# Designing an antibody Fv against an SDR family oxidoreductase

The target is an NAD(P)-dependent oxidoreductase of the short-chain dehydrogenase/reductase (SDR) family, from Alphaproteobacteria, and the sequence used may be just one domain.

Target sequence: MKDFSGKIAVVTGGGSGIGRALVQALTSEGCSVAMCDIREADMLETVRIAEKTAVQGVKITTFVADVAQEKETLAFRDHTGEQHETDHVHLLFNNAGIGGGGSMINTP

Starting Fv: VH: QVQLQQSGTELVMPGASVKMSCKASGYSKSGGAMHWVKQRPGQGLEWIGSIYFGGGIASHNEKFKGKATLTVDESSSTAYMQLSSLTSEDSAVYFCSRPPFRSSPRDYWGQGTSVTVSS VL: DIVLTQSPAILSVSPGERVSFSCRASQNVYNYVHWYQQRTNESPRLIIKYTSTLISGIPSRFSGSGSGTDFTLSINSVESEDIADYYCQQTLRNKYTFGGGTKLELK

The site spans two helices, around E40–E51 and K71–Q83, the strand around K59–V64, and the loop E85–D87. Many of its side chains are acidic. Binder residues always carry VH or VL, and bare residue names belong to the target. Numbering runs sequentially along each chain, without an antibody scheme.

At the start, VH Y52 lies against F63, A75, D78 and H79 and hydrogen-bonds to H79 and E82. VH R102 pairs with D87, while VL R93 rests on L44. All structures and outcomes here are computed predictions, untested by experiment. Each mutant is built on the current lead and compared with it.

## VH G54S and VH G55S

These neighbouring CDR-H2 swaps are predicted to boost binding greatly. The glycines only graze the helix around K71. Now VH S54 hydrogen-bonds to D78 and VH S55 sits against K71. Elsewhere, VL Y32 gains a hydrogen bond to E51 and VL R93 a salt bridge to E40. Small polar side chains plausibly fill space without crowding the helix, though neither serine can take sole credit. This mutant becomes the current lead.

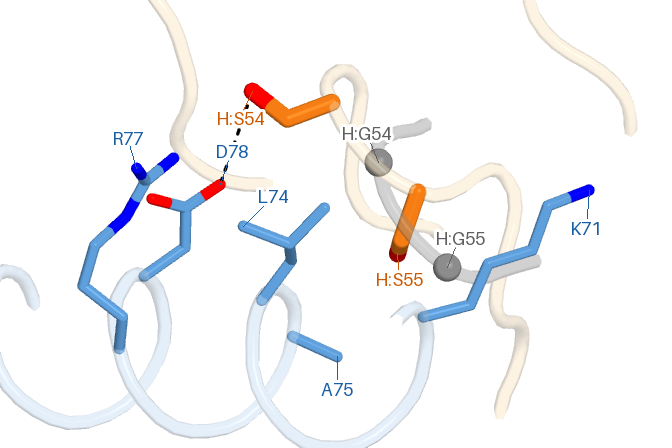
VH G54S and G55S beside target K71, L74, A75, R77 and D78, with old side chains gray, new ones orange and target residues blue. Throughout, dashed lines are the polar contacts of just the one model drawn; some don't hold up in repeat predictions, and the text doesn't count them.

## VH S55V

Valine here ranks far lower. It extends the serine's contact with K71 to L74 and A75, but CDR-H1 loses polar links to D78 and D87, and VH H35 its bond to E82. The branched side chain may disturb how the heavy chain seats, at a cost that new contacts elsewhere do not repay.

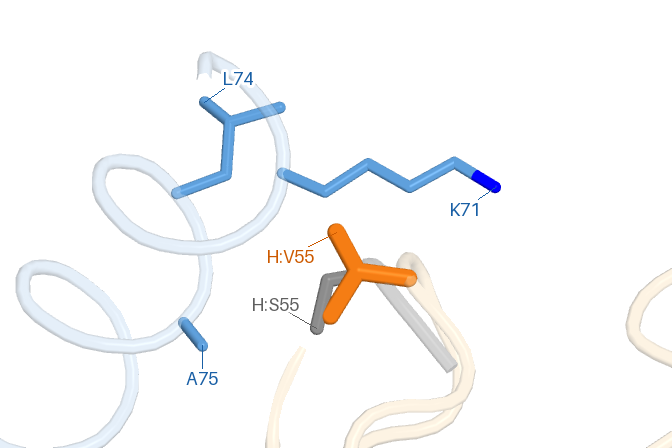
VH S55V with target K71, L74 and A75.

## VH F101V and VL Y50R

Together, these swaps are predicted to diminish binding sharply. In CDR-H3, VH F101 covers D78, G81 and E82, whereas valine reaches only E82. In CDR-L2, VL Y50 leans on K59 and bonds to the Q83 backbone, while arginine merely brushes E85. The pose shifts, and either lost ring could be responsible.

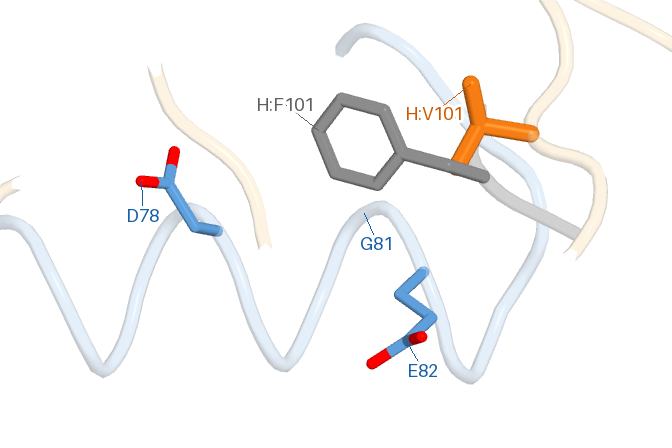
VH F101V with target D78, G81 and E82.

## VH Y52F

Removing this one CDR-H2 hydroxyl leaves the mutant ranked far lower. The ring stays against A75, D78 and H79, but the hydrogen bond to H79 and the contact with F63 disappear, and CDR-H3 loses some packing. The hydroxyl probably helps hold the ring, and its surroundings, in position.

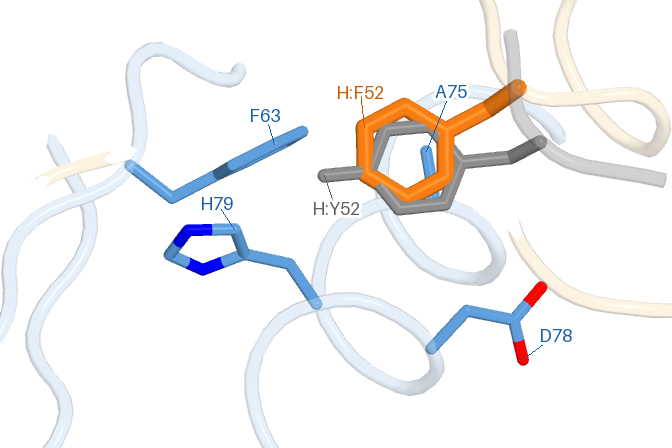
VH Y52F with target F63, A75, D78 and H79.

## VH A33S

This CDR-H1 swap is predicted to boost binding. Alanine hardly reaches E82, but serine hydrogen-bonds to it, and a backbone bond forms too. VH G32 and VH S54 give up their bonds to D78, and VH H35 its bond to E82. A small donor well placed for this carboxylate appears to outweigh those losses. The swap joins the current lead.

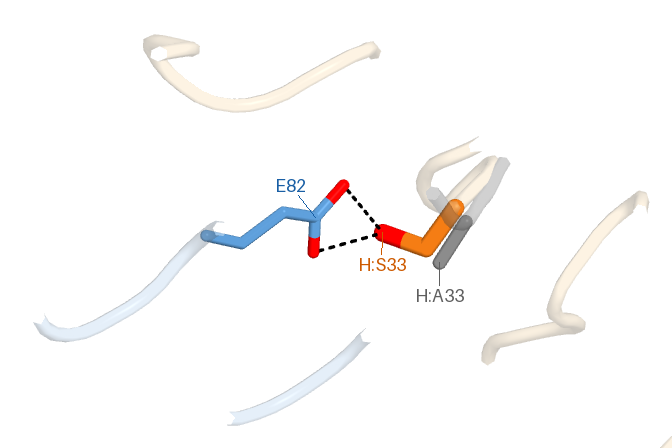
VH A33S with target E82.

## VH Y52K, VH I57W, VL Y50D and VL R93I

The combination ranks far lower. VH K52 keeps the H79 bond and pairs with E82, VH W57 trades E72 for F63, and VL D50 pairs with K59. However, VL I93 cannot bridge to E40, and VH S33 loses its backbone bond to E82. New charge pairs do not guarantee a better design, and no single culprit can be identified.

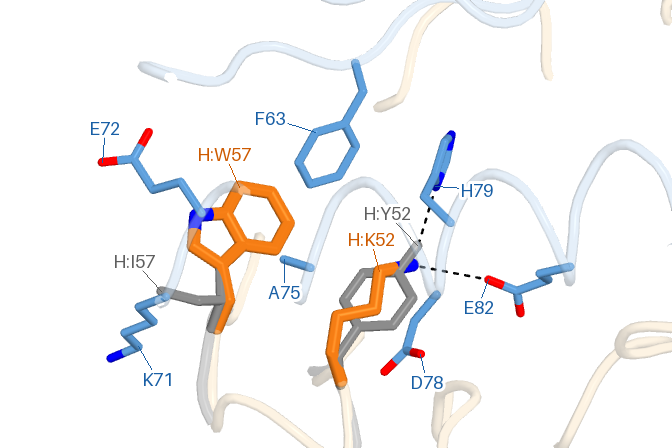
VH Y52K and I57W with target F63, K71, E72, A75, D78, H79 and E82.

## VH S54D and VL R93Y

Predicted binding diminishes steeply with this pair. VH D54 forms a salt bridge with R77 but brings negative charge close to D78, which may repel it. In CDR-L3, VL Y93 lies against L44 and T62 without the arginine's bridge to E40, and the VL N94 backbone lets go of E40 too.

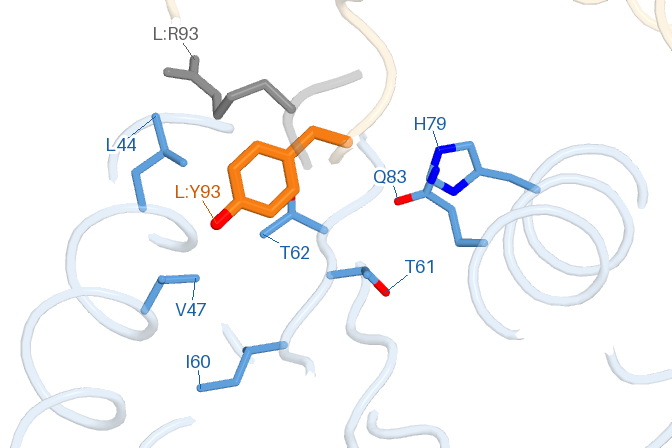
VL R93Y with target L44, V47, I60, T61, T62, H79 and Q83, the old binder laid onto the new pose.

## VH P100F

Phenylalanine at this CDR-H3 position ranks far below proline. Both only skim E82, so local contacts do not explain the result. Farther away, VL Y32 and VL N94 lose their bonds to E51 and E40, perhaps because the bulky ring alters the loop and how the Fv sits.

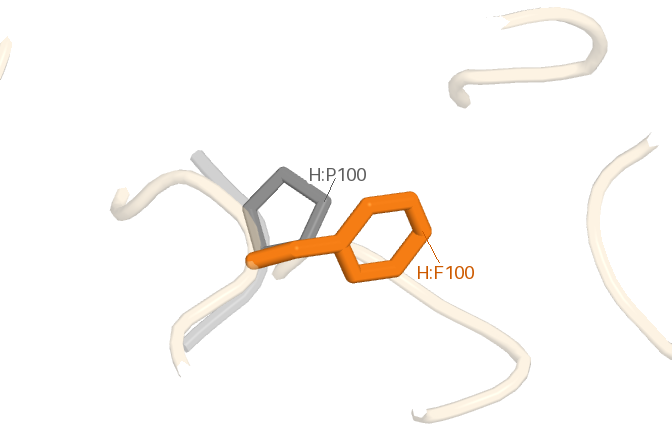
VH P100F, with no target residue close enough to be drawn.

## VH S55Y and VL R93P

A large drop in binding is predicted for these swaps. VH Y55 keeps K71 but exchanges A75 for L74. VL P93 loses the arginine's packing on L44 and its salt bridge to E40. Bulk at VH position 55 may again be a problem, though proline could also distort CDR-L3.

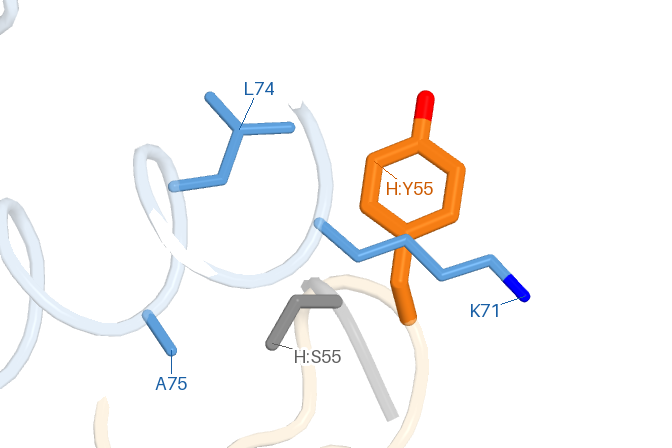
VH S55Y with target K71, L74 and A75.

## VH F101N and VL Y30W

This mutant falls far lower in the ranking. VH N101 makes no lasting contact where phenylalanine meets E82. In CDR-L1, VL W30 trades V47 for I60 and hydrogen-bonds to E51, while VL Y32 loses its own bond to E51. The tryptophan may simply displace a useful neighbour.

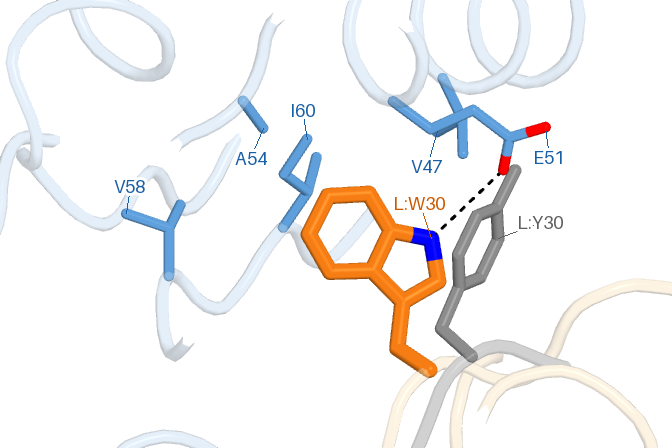
VL Y30W with target V47, E51, A54, V58 and I60, the old binder laid onto the new pose.

## VH Y52F, VH R102A, VL Y32M and VL R93V

These swaps are predicted to diminish binding. Each removes a polar group. VH F52 loses the H79 bond, VH A102 loses contact with E85, VL M32 loses bonds to E51 and the I60 backbone, and VL V93 loses the E40 salt bridge. Much of the packing survives, which suggests that it cannot replace the polar links.

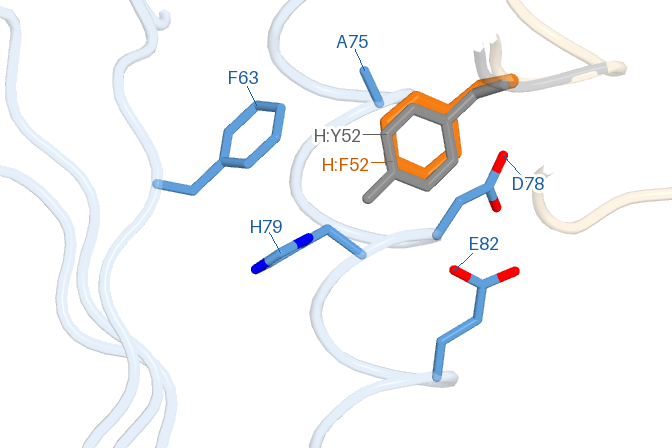
VH Y52F with target F63, A75, D78, H79 and E82.

## VH S55Q and VL Y30W

The pair ranks far lower. In the current lead, VH S55 rests on K71 and A75, and VL Y30 on V47 and E51. The mutant cannot be placed reliably on the target, so it offers no new contacts to interpret. Both swaps add bulk at positions seen in earlier setbacks.

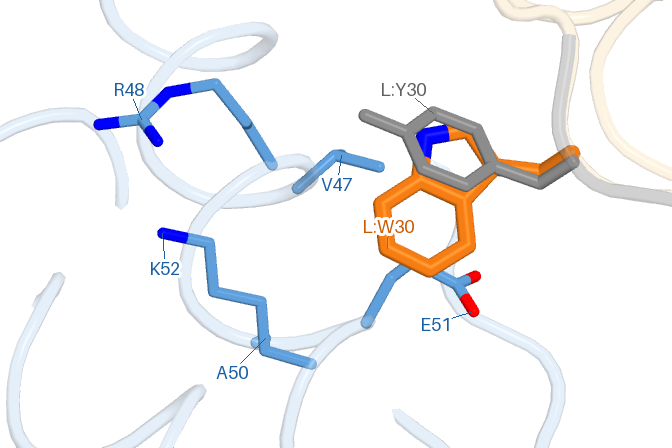
VL Y30W with target V47, R48, A50, E51 and K52, the mutant laid onto the earlier design's pose.

## VH R102K, VH S103H, VL R93T and VL N94K

Across the two CDR3 loops, these swaps are predicted to boost binding. VH K102 keeps the arginine's contacts with E85 and T86 and adds a salt bridge to D87. VH H103, like the serine, has no stable target contact. VL T93 gives up the E40 salt bridge, but VL K94 keeps the backbone bond to E40 and also lies against it.

Lysines beside acidic residues are a plausible source of the gain, although no swap is tested alone. The arginine at VL position 93 is dispensable in this setting. All four swaps pass into the current lead.

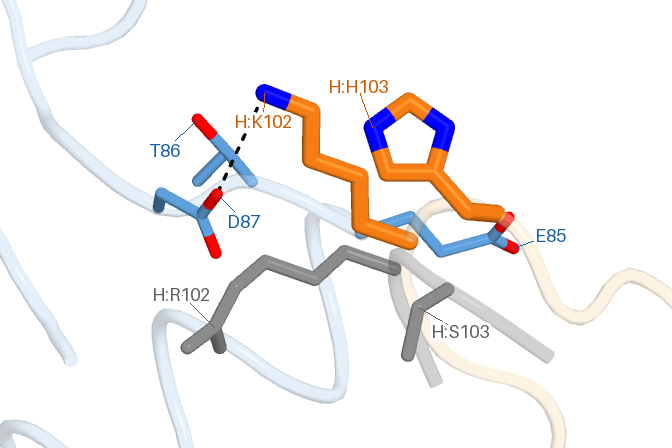
VH R102K and S103H with target E85, T86 and D87.

## VH Y52T and VH P100N

This mutant ranks lower. VH T52 meets only A75, giving up D78 and the H79 bond, while VH N100 just grazes E82 and E85. New bonds form elsewhere to D78 and D87, but CDR-H2 loses its packing on L74. Threonine's hydroxyl probably sits on too short a side chain to substitute for tyrosine's.

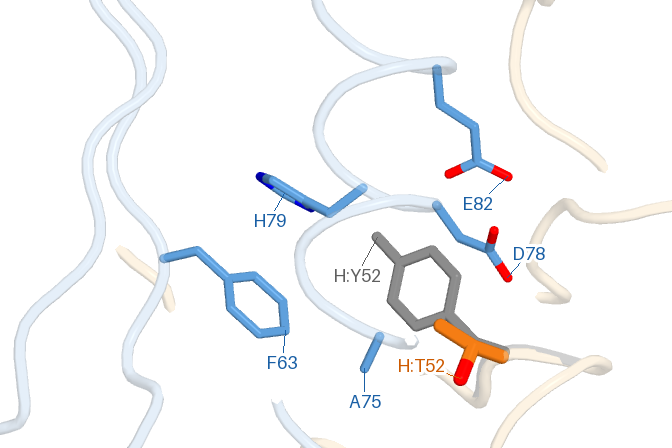
VH Y52T with target F63, A75, D78, H79 and E82.

## VH G31S, VH I57V, VH P100R and VH F101S

Predicted binding is essentially unchanged. VH S31 makes no persistent contact, VH V57 keeps K71 and A75 but drops E72, and VH S101 is as marginal as the phenylalanine now is. VH R100 gains a salt bridge to E85 while VH K102 loses its bridge to D87, so the changes may cancel. Neither VH P100 nor VH F101 seems essential here. The current lead stays.

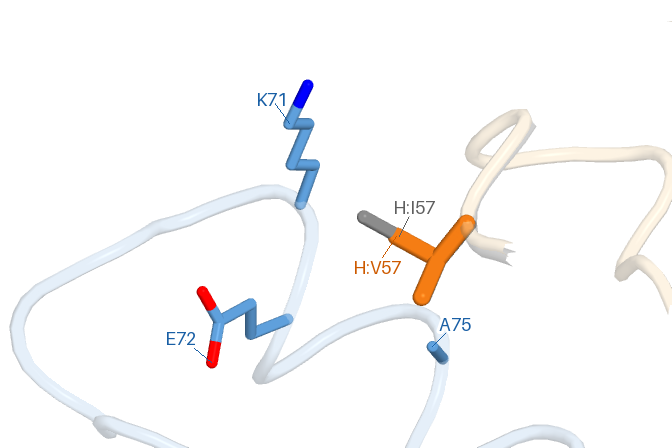
VH I57V with target K71, E72 and A75.

## VH P99K and VL L92M

The two CDR3 swaps are predicted to diminish binding. VH P99 sits against E82, whereas lysine forms no salt bridge and only brushes Q83. VL M92 loosens the leucine's contact with L44, and both CDR-H2 serines leave L74. A positive charge near acidic residues seems to need the right placement to help.

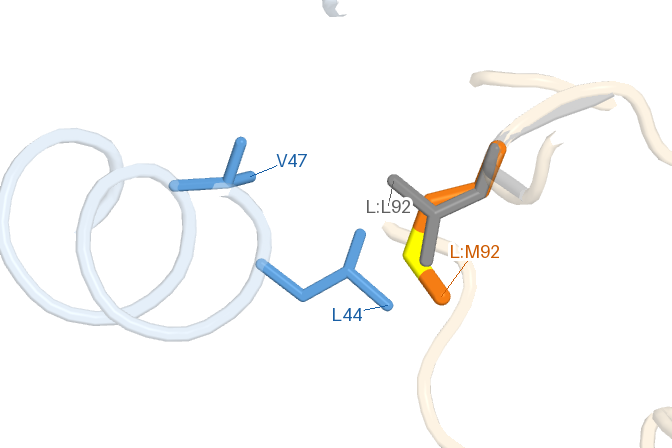
VL L92M with target L44 and V47.

## What this target wants from a binder

The best design carries VH A33S, G54S, G55S, R102K and S103H, with VL R93T and N94K. It ranks far higher than the start, and its interface is predicted with confidence.

Final Fv: VH: QVQLQQSGTELVMPGASVKMSCKASGYSKSGGSMHWVKQRPGQGLEWIGSIYFSSGIASHNEKFKGKATLTVDESSSTAYMQLSSLTSEDSAVYFCSRPPFKHSPRDYWGQGTSVTVSS VL: DIVLTQSPAILSVSPGERVSFSCRASQNVYNYVHWYQQRTNESPRLIIKYTSTLISGIPSRFSGSGSGTDFTLSINSVESEDIADYYCQQTLTKKYTFGGGTKLELK

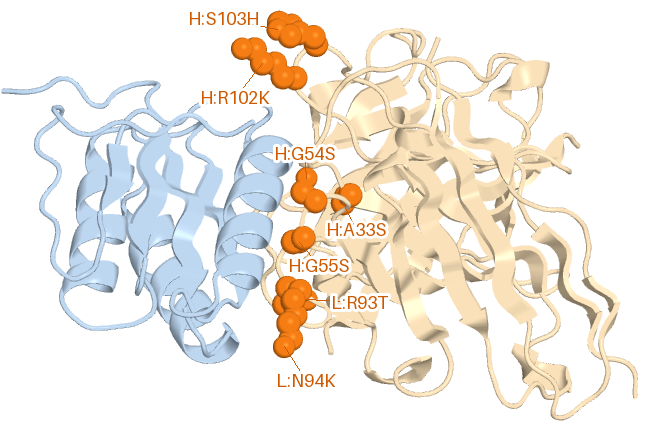
The final complex, with the target pale blue, the binder pale orange and side chains that differ from the start as orange spheres.

On the K71–Q83 helix, the predictions favor tyrosine at VH position 52, bonded to H79, and serine at VH position 33, bonded to E82. Single swaps support both. They also favor small serines at VH positions 54 and 55, while VH I57 and VH P99 supply nonpolar packing.

At the acidic edges, the favored design places VH K102 against D87, framework VL K49 against E85 and VL K94 against E40. The light chain adds aromatic and aliphatic contacts: VL Y30 on V47 and E51, VL Y50 on K59 and VL L92 on L44, with VL Y32 bonding to E51 and the I60 backbone. Evidence for these is weaker, since none is varied alone.

The predictions argue against replacing VH Y52, enlarging VH S55 or putting phenylalanine at VH position 100. Less certainly, they disfavor an acidic side chain beside D78 and tryptophan at VL position 30. Overall, they favor well-placed hydrogen bonds and charges over added bulk.